A surface that mixes exposed hydrocarbon with acidic side chains poses a double problem: a binder must cover the greasy parts while leaving polar groups with partners, whether from protein or water. Such was the largely helical site on the target, a heavy-metal resistance protein from Algoriphagus zhangzhouensis, and the binder was a nanobody. The structures and binding effects described here, however plausible, were computed rather than measured.

Target sequence: MIKMNAKPLPYLLIVGLLGWVFPAFGQVKELGNERVEELLQIVRLDERELIKKLDVDTDEPLVKVLEFSLKSYDQGITQVESKHQSLINTSLREFDKKLDEIEDDMDFEAVLEQINLLKITLSPLEKEFQEVETQLNSRLQLSLSEKQFKQWKHYFERKKKNKSGRTPMPMAGPTAKSMVL

Starting nanobody: QVQLVESGGGLVQAGDSLRLSCAASGRFFSFFSMGWFRQALGKEREFVAVILWDGDTTYYTDSVKGRFTISRDNAKNTVYLQMNSLKPEDTAVYYCARSIRASGKGLDREKKYNYWGQGTQVTVSS

Predicted structure:
């Protein structure tokens, strides 16, 4: 029968592809997806970093919960991207085209306008990413102490803020909109 | 404010290798093209290499093709210039720069770049 399933079940795999995302292929990293994650402040989390931040590396049951929870979060983000991959690809292609059509190489206001339009176009992904984030927060709220959960929330919010700017300058003066983007 | 900071320059002998790094601050690194330029003493700044946002599309000036490799790491907001088989004529201050352009058209011209680093000195002795 069909080689879609290098295993015995190619036709079930086809149905599975509509509802079942591809860890069997390895994660093909779409470079455009990194742009969407940066735009929408979606972070990929380092479990070792979180374990150290919460000072829980000797609590083996909690470490396993964190590992599972962060893996589930990572897979959830990837699933949203895969579901909307055609929209992502089309929207980024149009964005790049529009940037190249800007006549003045220094027209930062036009660049900002295109970034905002792209955010609007990708708003369906933003809602689904928020659902993935909510699932992570709920799981961690059940597993962490109140103090640890506050530490987690602070850590996560800082990671999201830093996603769009790796080392923001302390700025005294300039118009932030024209310079940050 | 976007800030670009080059590092990795130094004094080396002809035939040696160096790797330059350019750390970028600010938003949307993965949206923009990144280039390297250089300026030898008493000369105008000249194009060396550019890499587009996709990390795969690159262009080089003829004098460095086959010797220099530009690359980028979007997760670290960093662009690299691997310089092999260095020659005394490669001696210059090397600058990192950023452009809003998604295609490579015209990116050999410094006027297409809207942010610049302060530069790192590379000196190649004979």
């Amino acid at each position: 029968m069909i080689k879609m399933n290098a295993k015995p079940l190619p036709y079930l795999l086809i149905v599975g592809l509509l509802g079942w995302v591809f860890p069997a292929f390895g994660q093909v990293k779409e470079l455009g997806n990194e742009r969407v994650e940066e735009l929408l402040q979606i972070v990929r989390l380092d479990e070792r970093e979180l374990i150290k931040k919460l000072d829980v590396d000797t609590d083996e049951p909690l470490v396993k919960v964190l590992e599972f929870s962060l893996k589930s979060y990572d897979q959830g983000i990837t699933q949203v991207e895969s579901k909307h991959q055609s929209l992502i690809n089309t929207s980024l292609r149009e964005f790049d085209k529009k940037l190249d059509e800007i006549e003045d190489d220094m027209d930062f206001e036009a660049v900002l306008e295109q970034i905002n339009l792209l955010k609007i176009t990708l708003s369906p992904l933003e809602k689904e990413f928020q659902e993935v984030e909510t699932q992570l927060n709920s799981r961690l709220q059940l597993s962490l102490s109140e103090k640890q959960f506050k530490q987690w929330k602070h850590y996560f919010e800082r990671k999201k803020k830093n996603k769009s700017g790796r080392t923001p300058m302390p700025m005294a003066g300039p118009t932030a909109k024209s310079m940050v983007l | 404010q976007v800030q670009l900071v080059e590092s990795g320059g130094g004094l080396v002998q002809a035939g040696d290798s160096l790797r330059l790094s350019c750390a970028a601050s600010g938003r949307f690194f993965s949206f923009f093209s990144m280039g390297w330029f250089r300026q030898a003493l008493g000369k105008e700044r000249e194009f060396v290499a550019v890499i587009l946002w996709d990390g795969d599309t690159t262009y080089y000036t003829d004098s460095v093709k086959g010797r220099f490799t530009i690359s980028r790491d979007n997760a670290k907001n960093t662009v690299y210039l691997q310089m092999n088989s260095l020659k005394p004529e490669d001696t210059a201050v090397y600058y990192c720069a950023r452009s809003i352009r998604a295609s490579g058209k015209g990116l050999d011209r410094e006027k297409k770049y809207n942010y610049w680093g302060q530069g790192t000195q590379v000196t190649v002795s004979s």

Residues were numbered sequentially along each chain, without an antibody numbering scheme. At the start, the binder's CDR1 loop lay against target R35, E38 and nearby hydrophobic residues, while CDR3 met the stretch from target D96 to V111 and the chain's end at L181. Every mutation was made in the binder, on the running best, initially the starting design.

In trial 1, I100L/N114Q in CDR3 appeared beneficial to predicted binding. Binder I100 had rested on target D105 and V111; in a shifted pose, leucine met an entirely hydrophobic set, F108, V111 and L181. Q114 kept the asparagine's contacts with target M106 and F108 and added a hydrogen bond to the D105 backbone. Either change could have helped, and both were carried forward.

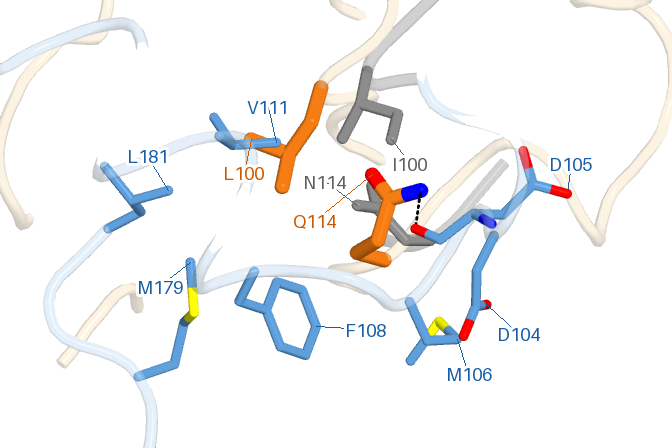
I100L/N114Q near target D105, M106, F108, V111 and L181, with old side chains gray, new ones orange and target residues blue. Throughout, dashed lines are the polar contacts of just the one model drawn; the discussion ignores those that don't recur across predictions.

In trial 2, Y59V/K112H was predicted to reduce affinity sharply compared with the running best. In CDR3, histidine replaced the lysine's salt bridge to target D105 with a hydrogen bond. In CDR2, Y59 had only grazed target I2, and valine found no lasting partner. Histidine is mostly uncharged at neutral pH, so lost charge pairing was a plausible cause, though the mutations were not separated.

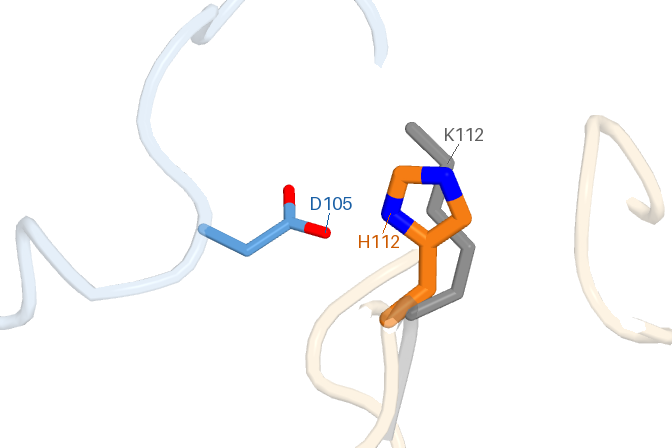
K112H beside target D105.

With R101G in trial 3, predicted affinity fell steeply. This CDR3 arginine had hydrogen-bonded to the backbone of target L99, I102 and E103 and formed a salt bridge with D105. Glycine left no side chain for either job, and the complex could not be modelled reliably. Arginine's broad, charged tip had probably anchored the binder to this target loop.

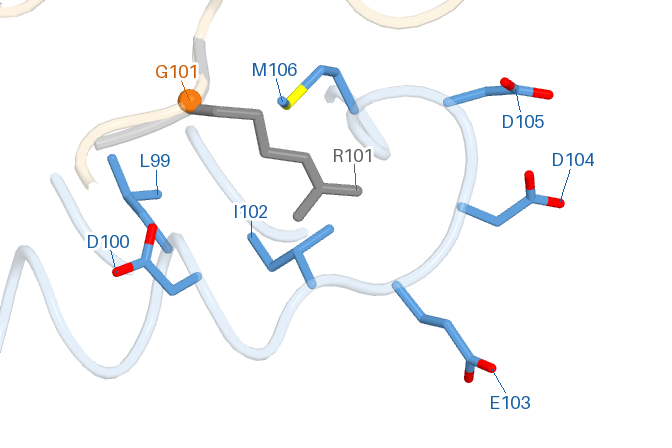
R101G with target L99, I102, E103 and D105.

Predicted affinity after R101M/Y115N, trial 4, stood far below that of the running best. Methionine offered length without arginine's charge or hydrogen-bond donors, and asparagine removed the CDR3 ring that had lain against target F108. No trustworthy pose emerged, and either loss could have contributed.

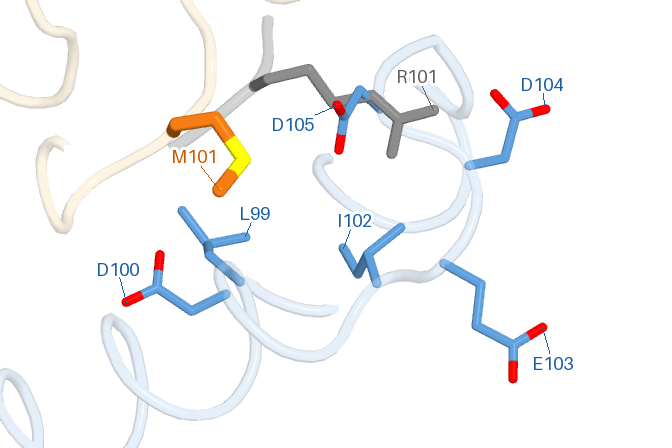
R101M with target L99, I102, E103 and D105.

In trial 5, F29S in CDR1 appeared strongly detrimental to predicted binding. Both residues hydrogen-bonded to target E38 through their backbone, so the contacts did not explain the drop. The phenylalanine ring may have supported the loop's shape from within the nanobody.

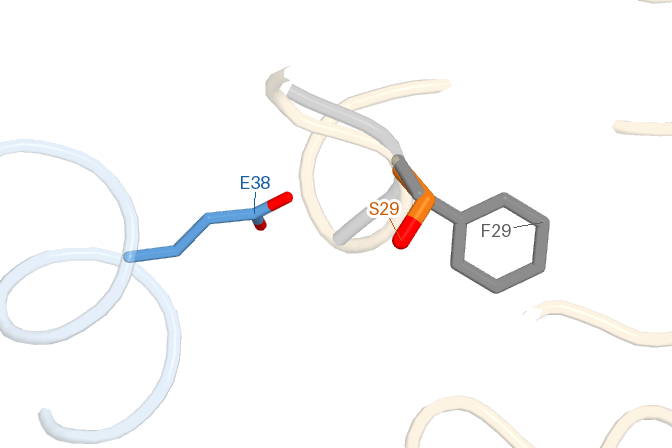
F29S beside target E38.

In trial 6, L52N/R98P was predicted to weaken binding greatly. Neither residue at CDR2 position 52 held a steady contact. R98, at the base of CDR3, had hydrogen-bonded to the backbone of target L181, which proline could not do; it settled against target F108 and M169 instead. The pose moved, and although binder R27 gained backbone bonds to target T167 and M169, binder L100 lost L181. A weaker hold on the target's tail was one possible cause.

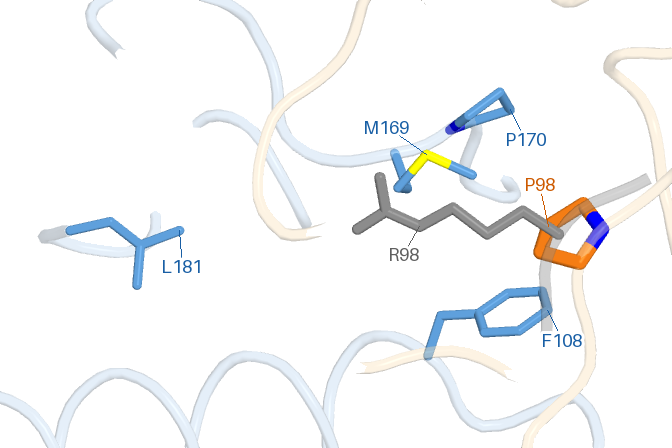
R98P with target F108, M169 and L181.

With R27F in trial 7, modelled affinity dropped a long way. The CDR1 arginine had leaned on target S164, whereas phenylalanine only brushed E38 and G165. As the pose shifted, neighbouring binder F28 lost target L181. This polar edge seemed to offer an aromatic ring little to bury itself against.

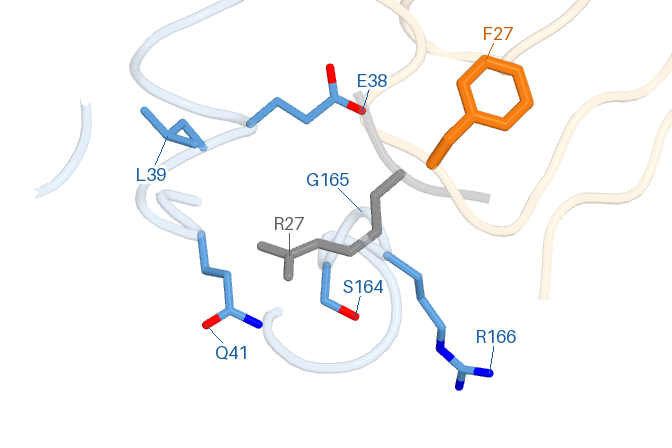
R27F near target E38, S164 and G165.

After D54F/R101Y in trial 8, predicted affinity stood well below the running best, and the binder had no dependable placement. D54 in CDR2 had made only glancing contact with target L31. Tyrosine at 101 could donate a hydrogen bond but could not pair charges with target D105. This fitted the earlier results at 101, although D54F may have added its own cost.

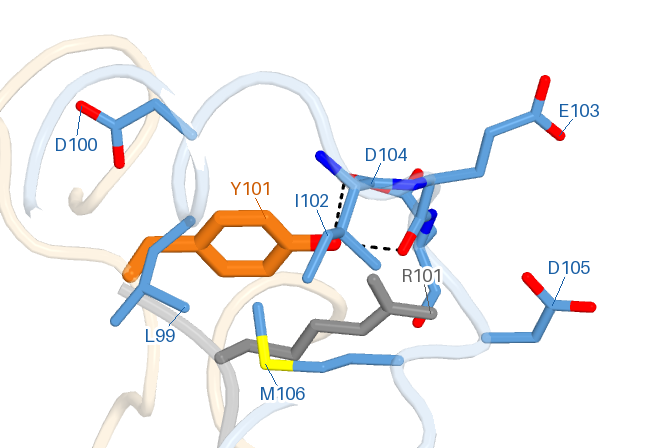
R101Y with target L99, I102, E103 and D105.

In trial 9, G26R/Y59F appeared very harmful to predicted binding. G26 in CDR1 had skimmed target S164 and G165, and arginine there brought a positive charge close to target R166. F59 had no persistent contact. The pose shifted, costing binder F28, L100 and Y115 their contacts with target L39, V111 and F108, respectively. Repulsion was a reasonable suspect, but this was also another setback involving the loss of Y59.

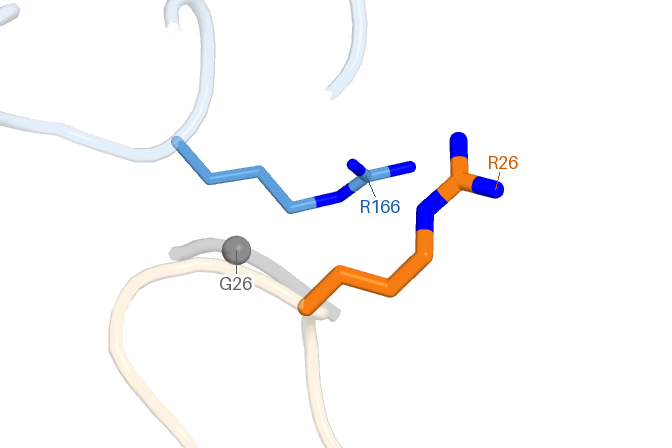
G26R near target R166, with the old binder laid onto the new pose.

In trial 10, F29R/R98N was predicted to lower affinity drastically, and it yielded no credible pose. Binder position 29 again lost its ring, while the short asparagine at 98 may have been unable to reach the backbone of target L181 as arginine had. Both readings matched earlier trials, and neither could be singled out.

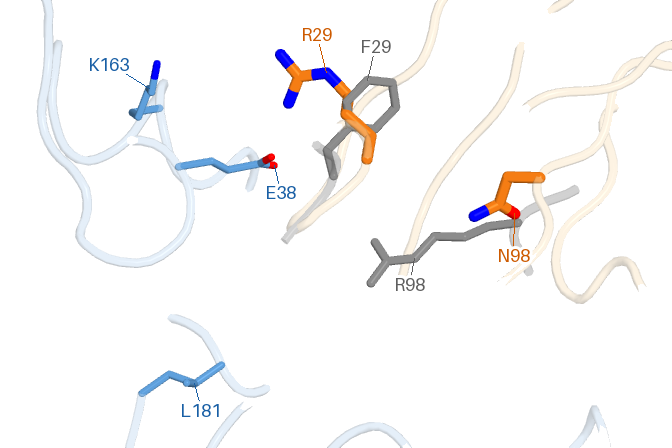
F29R/R98N with target E38, K163 and L181.

With R101K/Q114D in trial 11, expected affinity fell heavily. Lysine kept the salt bridge to target D105 and the bond to the I102 backbone, but lost those to L99 and E103. Aspartate at 114 gave up the D105 backbone bond and the F108 contact, and only skirted M106 in the shifted pose. Charge alone might not have sufficed at 101, but adding a carboxylate near an acidic loop could also have explained the result.

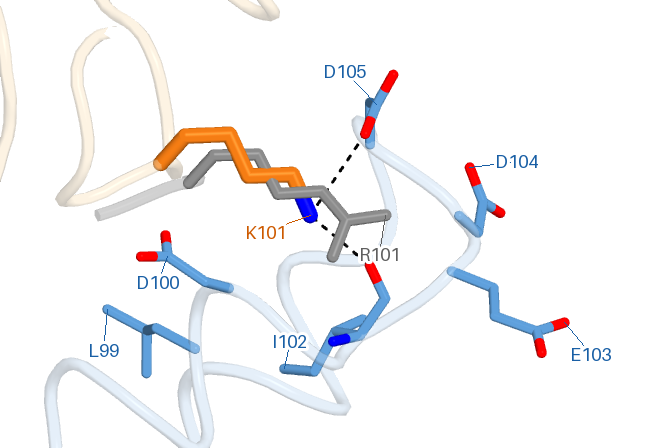
R101K with target L99, I102, E103 and D105.

Predicted affinity after F31H, trial 12, stood far beneath that of the running best. This CDR1 phenylalanine had nestled among target L39, F95, L118 and R35, and also bonded to R35 through its backbone. With histidine, no convincing pose was found. A smaller, polar ring was probably a poor exchange in so hydrophobic a pocket.

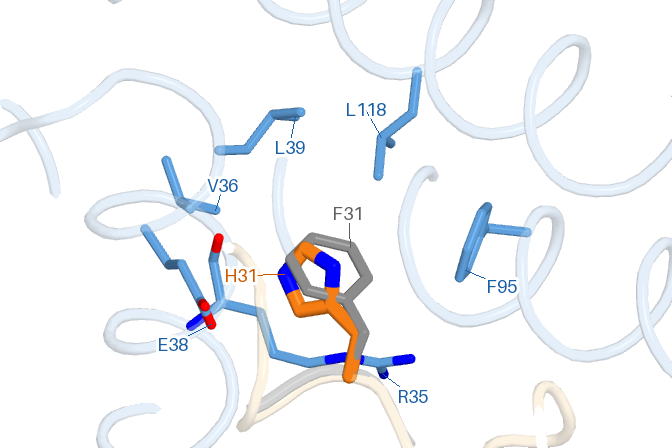
F31H among target R35, L39, F95 and L118, with the variant laid onto the earlier design's pose.

In trial 13, D56P/A102E appeared severely detrimental to predicted binding, leaving the pose uncertain. A102 in CDR3 had touched target D96 and L99, with a backbone bond to D100, so glutamate would have put negative charge beside those aspartates. Repulsion seemed likely, though proline could also have distorted CDR2, where D56 had lain just within reach of target L31.

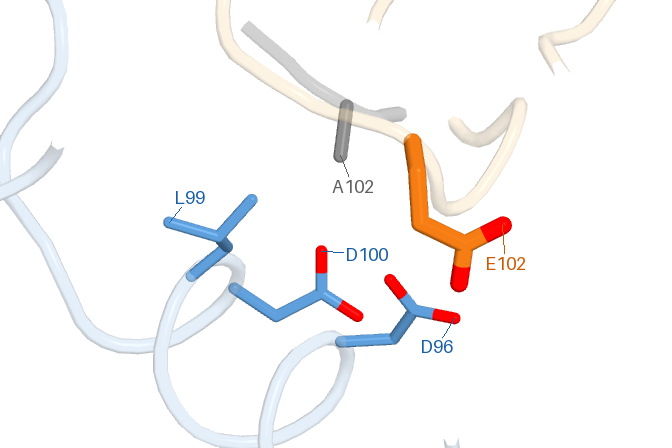
A102E with target D96, L99 and D100.

In trial 14, T57R/A102P was predicted to enhance affinity over the running best. Neither threonine nor arginine at CDR2 position 57 engaged the target steadily. Proline gave up the alanine's backbone bond but fitted against target D96, L99 and D100; the pose shifted, and binder Y115 reached target L181. The compact, uncharged ring may have stiffened CDR3, while the added positive charge may have suited the acidic site from a distance. Both mutations were kept, their shares unknown.

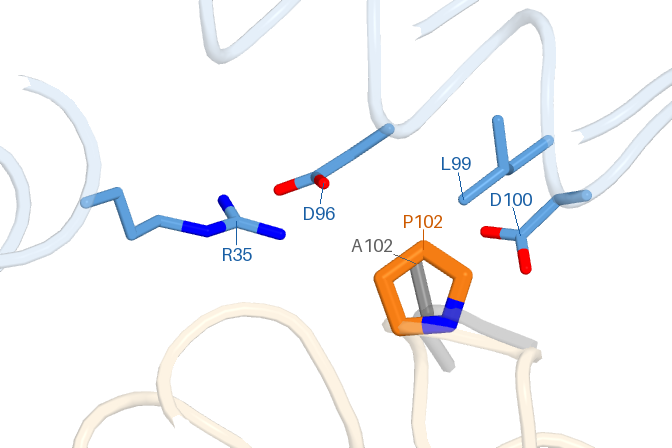
A102P with target R35, D96, L99 and D100.

With Q114N in trial 15, a return to the starting residue, predicted affinity fell. Asparagine made the same contacts as glutamine, with the target's D105 backbone, M106 and F108, so these did not account for the decline. Glutamine's extra methylene may have allowed a more comfortable geometry, and Q114 stayed.

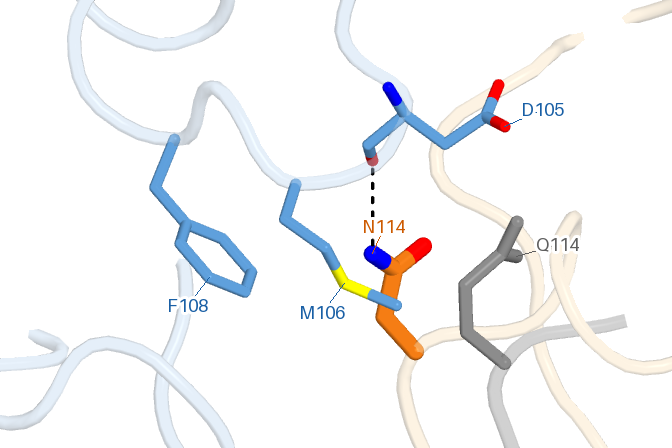
Q114N with target D105, M106 and F108.

Predicted affinity after F32W in trial 16 stood above that of the running best. This CDR1 phenylalanine had contacted only target V111. Tryptophan spread across L99, V111, I115 and L181 and hydrogen-bonded to the L181 backbone, while binder V2 gained contacts with target M179 and V180. The larger ring, with its NH donor, probably filled the hydrophobic space better and helped secure the target's tail. It was retained.

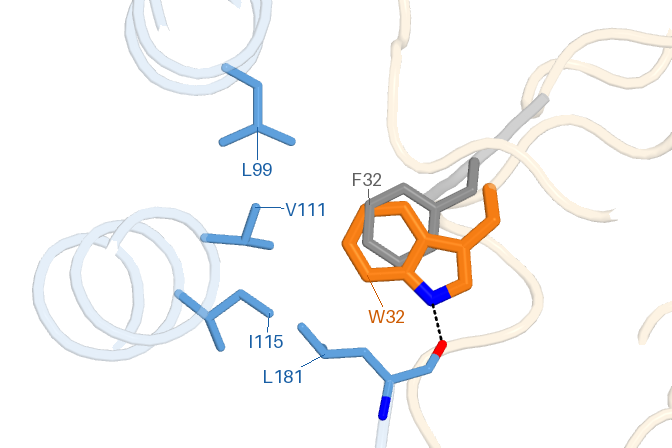
F32W among target L99, V111, I115 and L181.

The best design overall combined F32W, T57R, I100L, A102P and N114Q. It had a confidently modelled interface and was predicted to bind far better than the start.

Final nanobody: QVQLVESGGGLVQAGDSLRLSCAASGRFFSFWSMGWFRQALGKEREFVAVILWDGDRTYYTDSVKGRFTISRDNAKNTVYLQMNSLKPEDTAVYYCARSLRPSGKGLDREKKYQYWGQGTQVTVSS

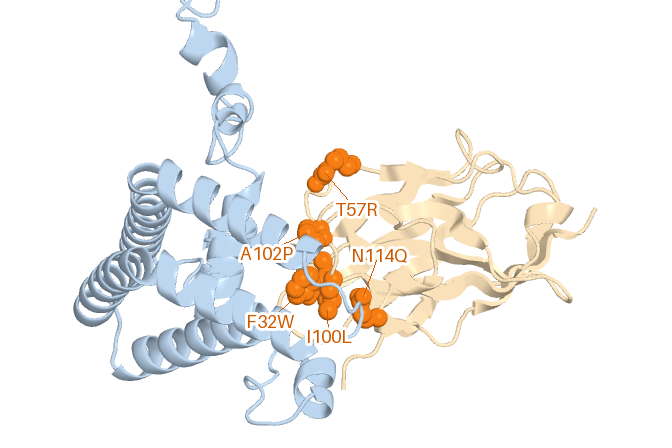
The whole final complex, with the target pale blue, the binder pale orange and side chains that differ from the start as orange spheres.

The predictions favored a binder that covered the target's hydrophobic surface with large nonpolar side chains: F31 against target L39, F95 and L118, and W32 against L99, V111, I115 and L181. Binder F28, L100 and Y115 extended that cover, while the backbone of residues 28 to 30 held target E38. Around the acidic loop, they favored R101, offering both charge and hydrogen bonds to the target backbone, and glutamine at 114. Single mutations also supported keeping binder R27 and F29. The case for K112 opposite target D105, R98 at the target's tail and compact P102 rested on paired mutations and was less certain.

The predictions argued against replacing R101, making position 31 polar or removing the ring at 29. More tentatively, they disfavored acidic side chains at binder 102 and 114, near the target's aspartates, and a positive charge at 26, beside target R166.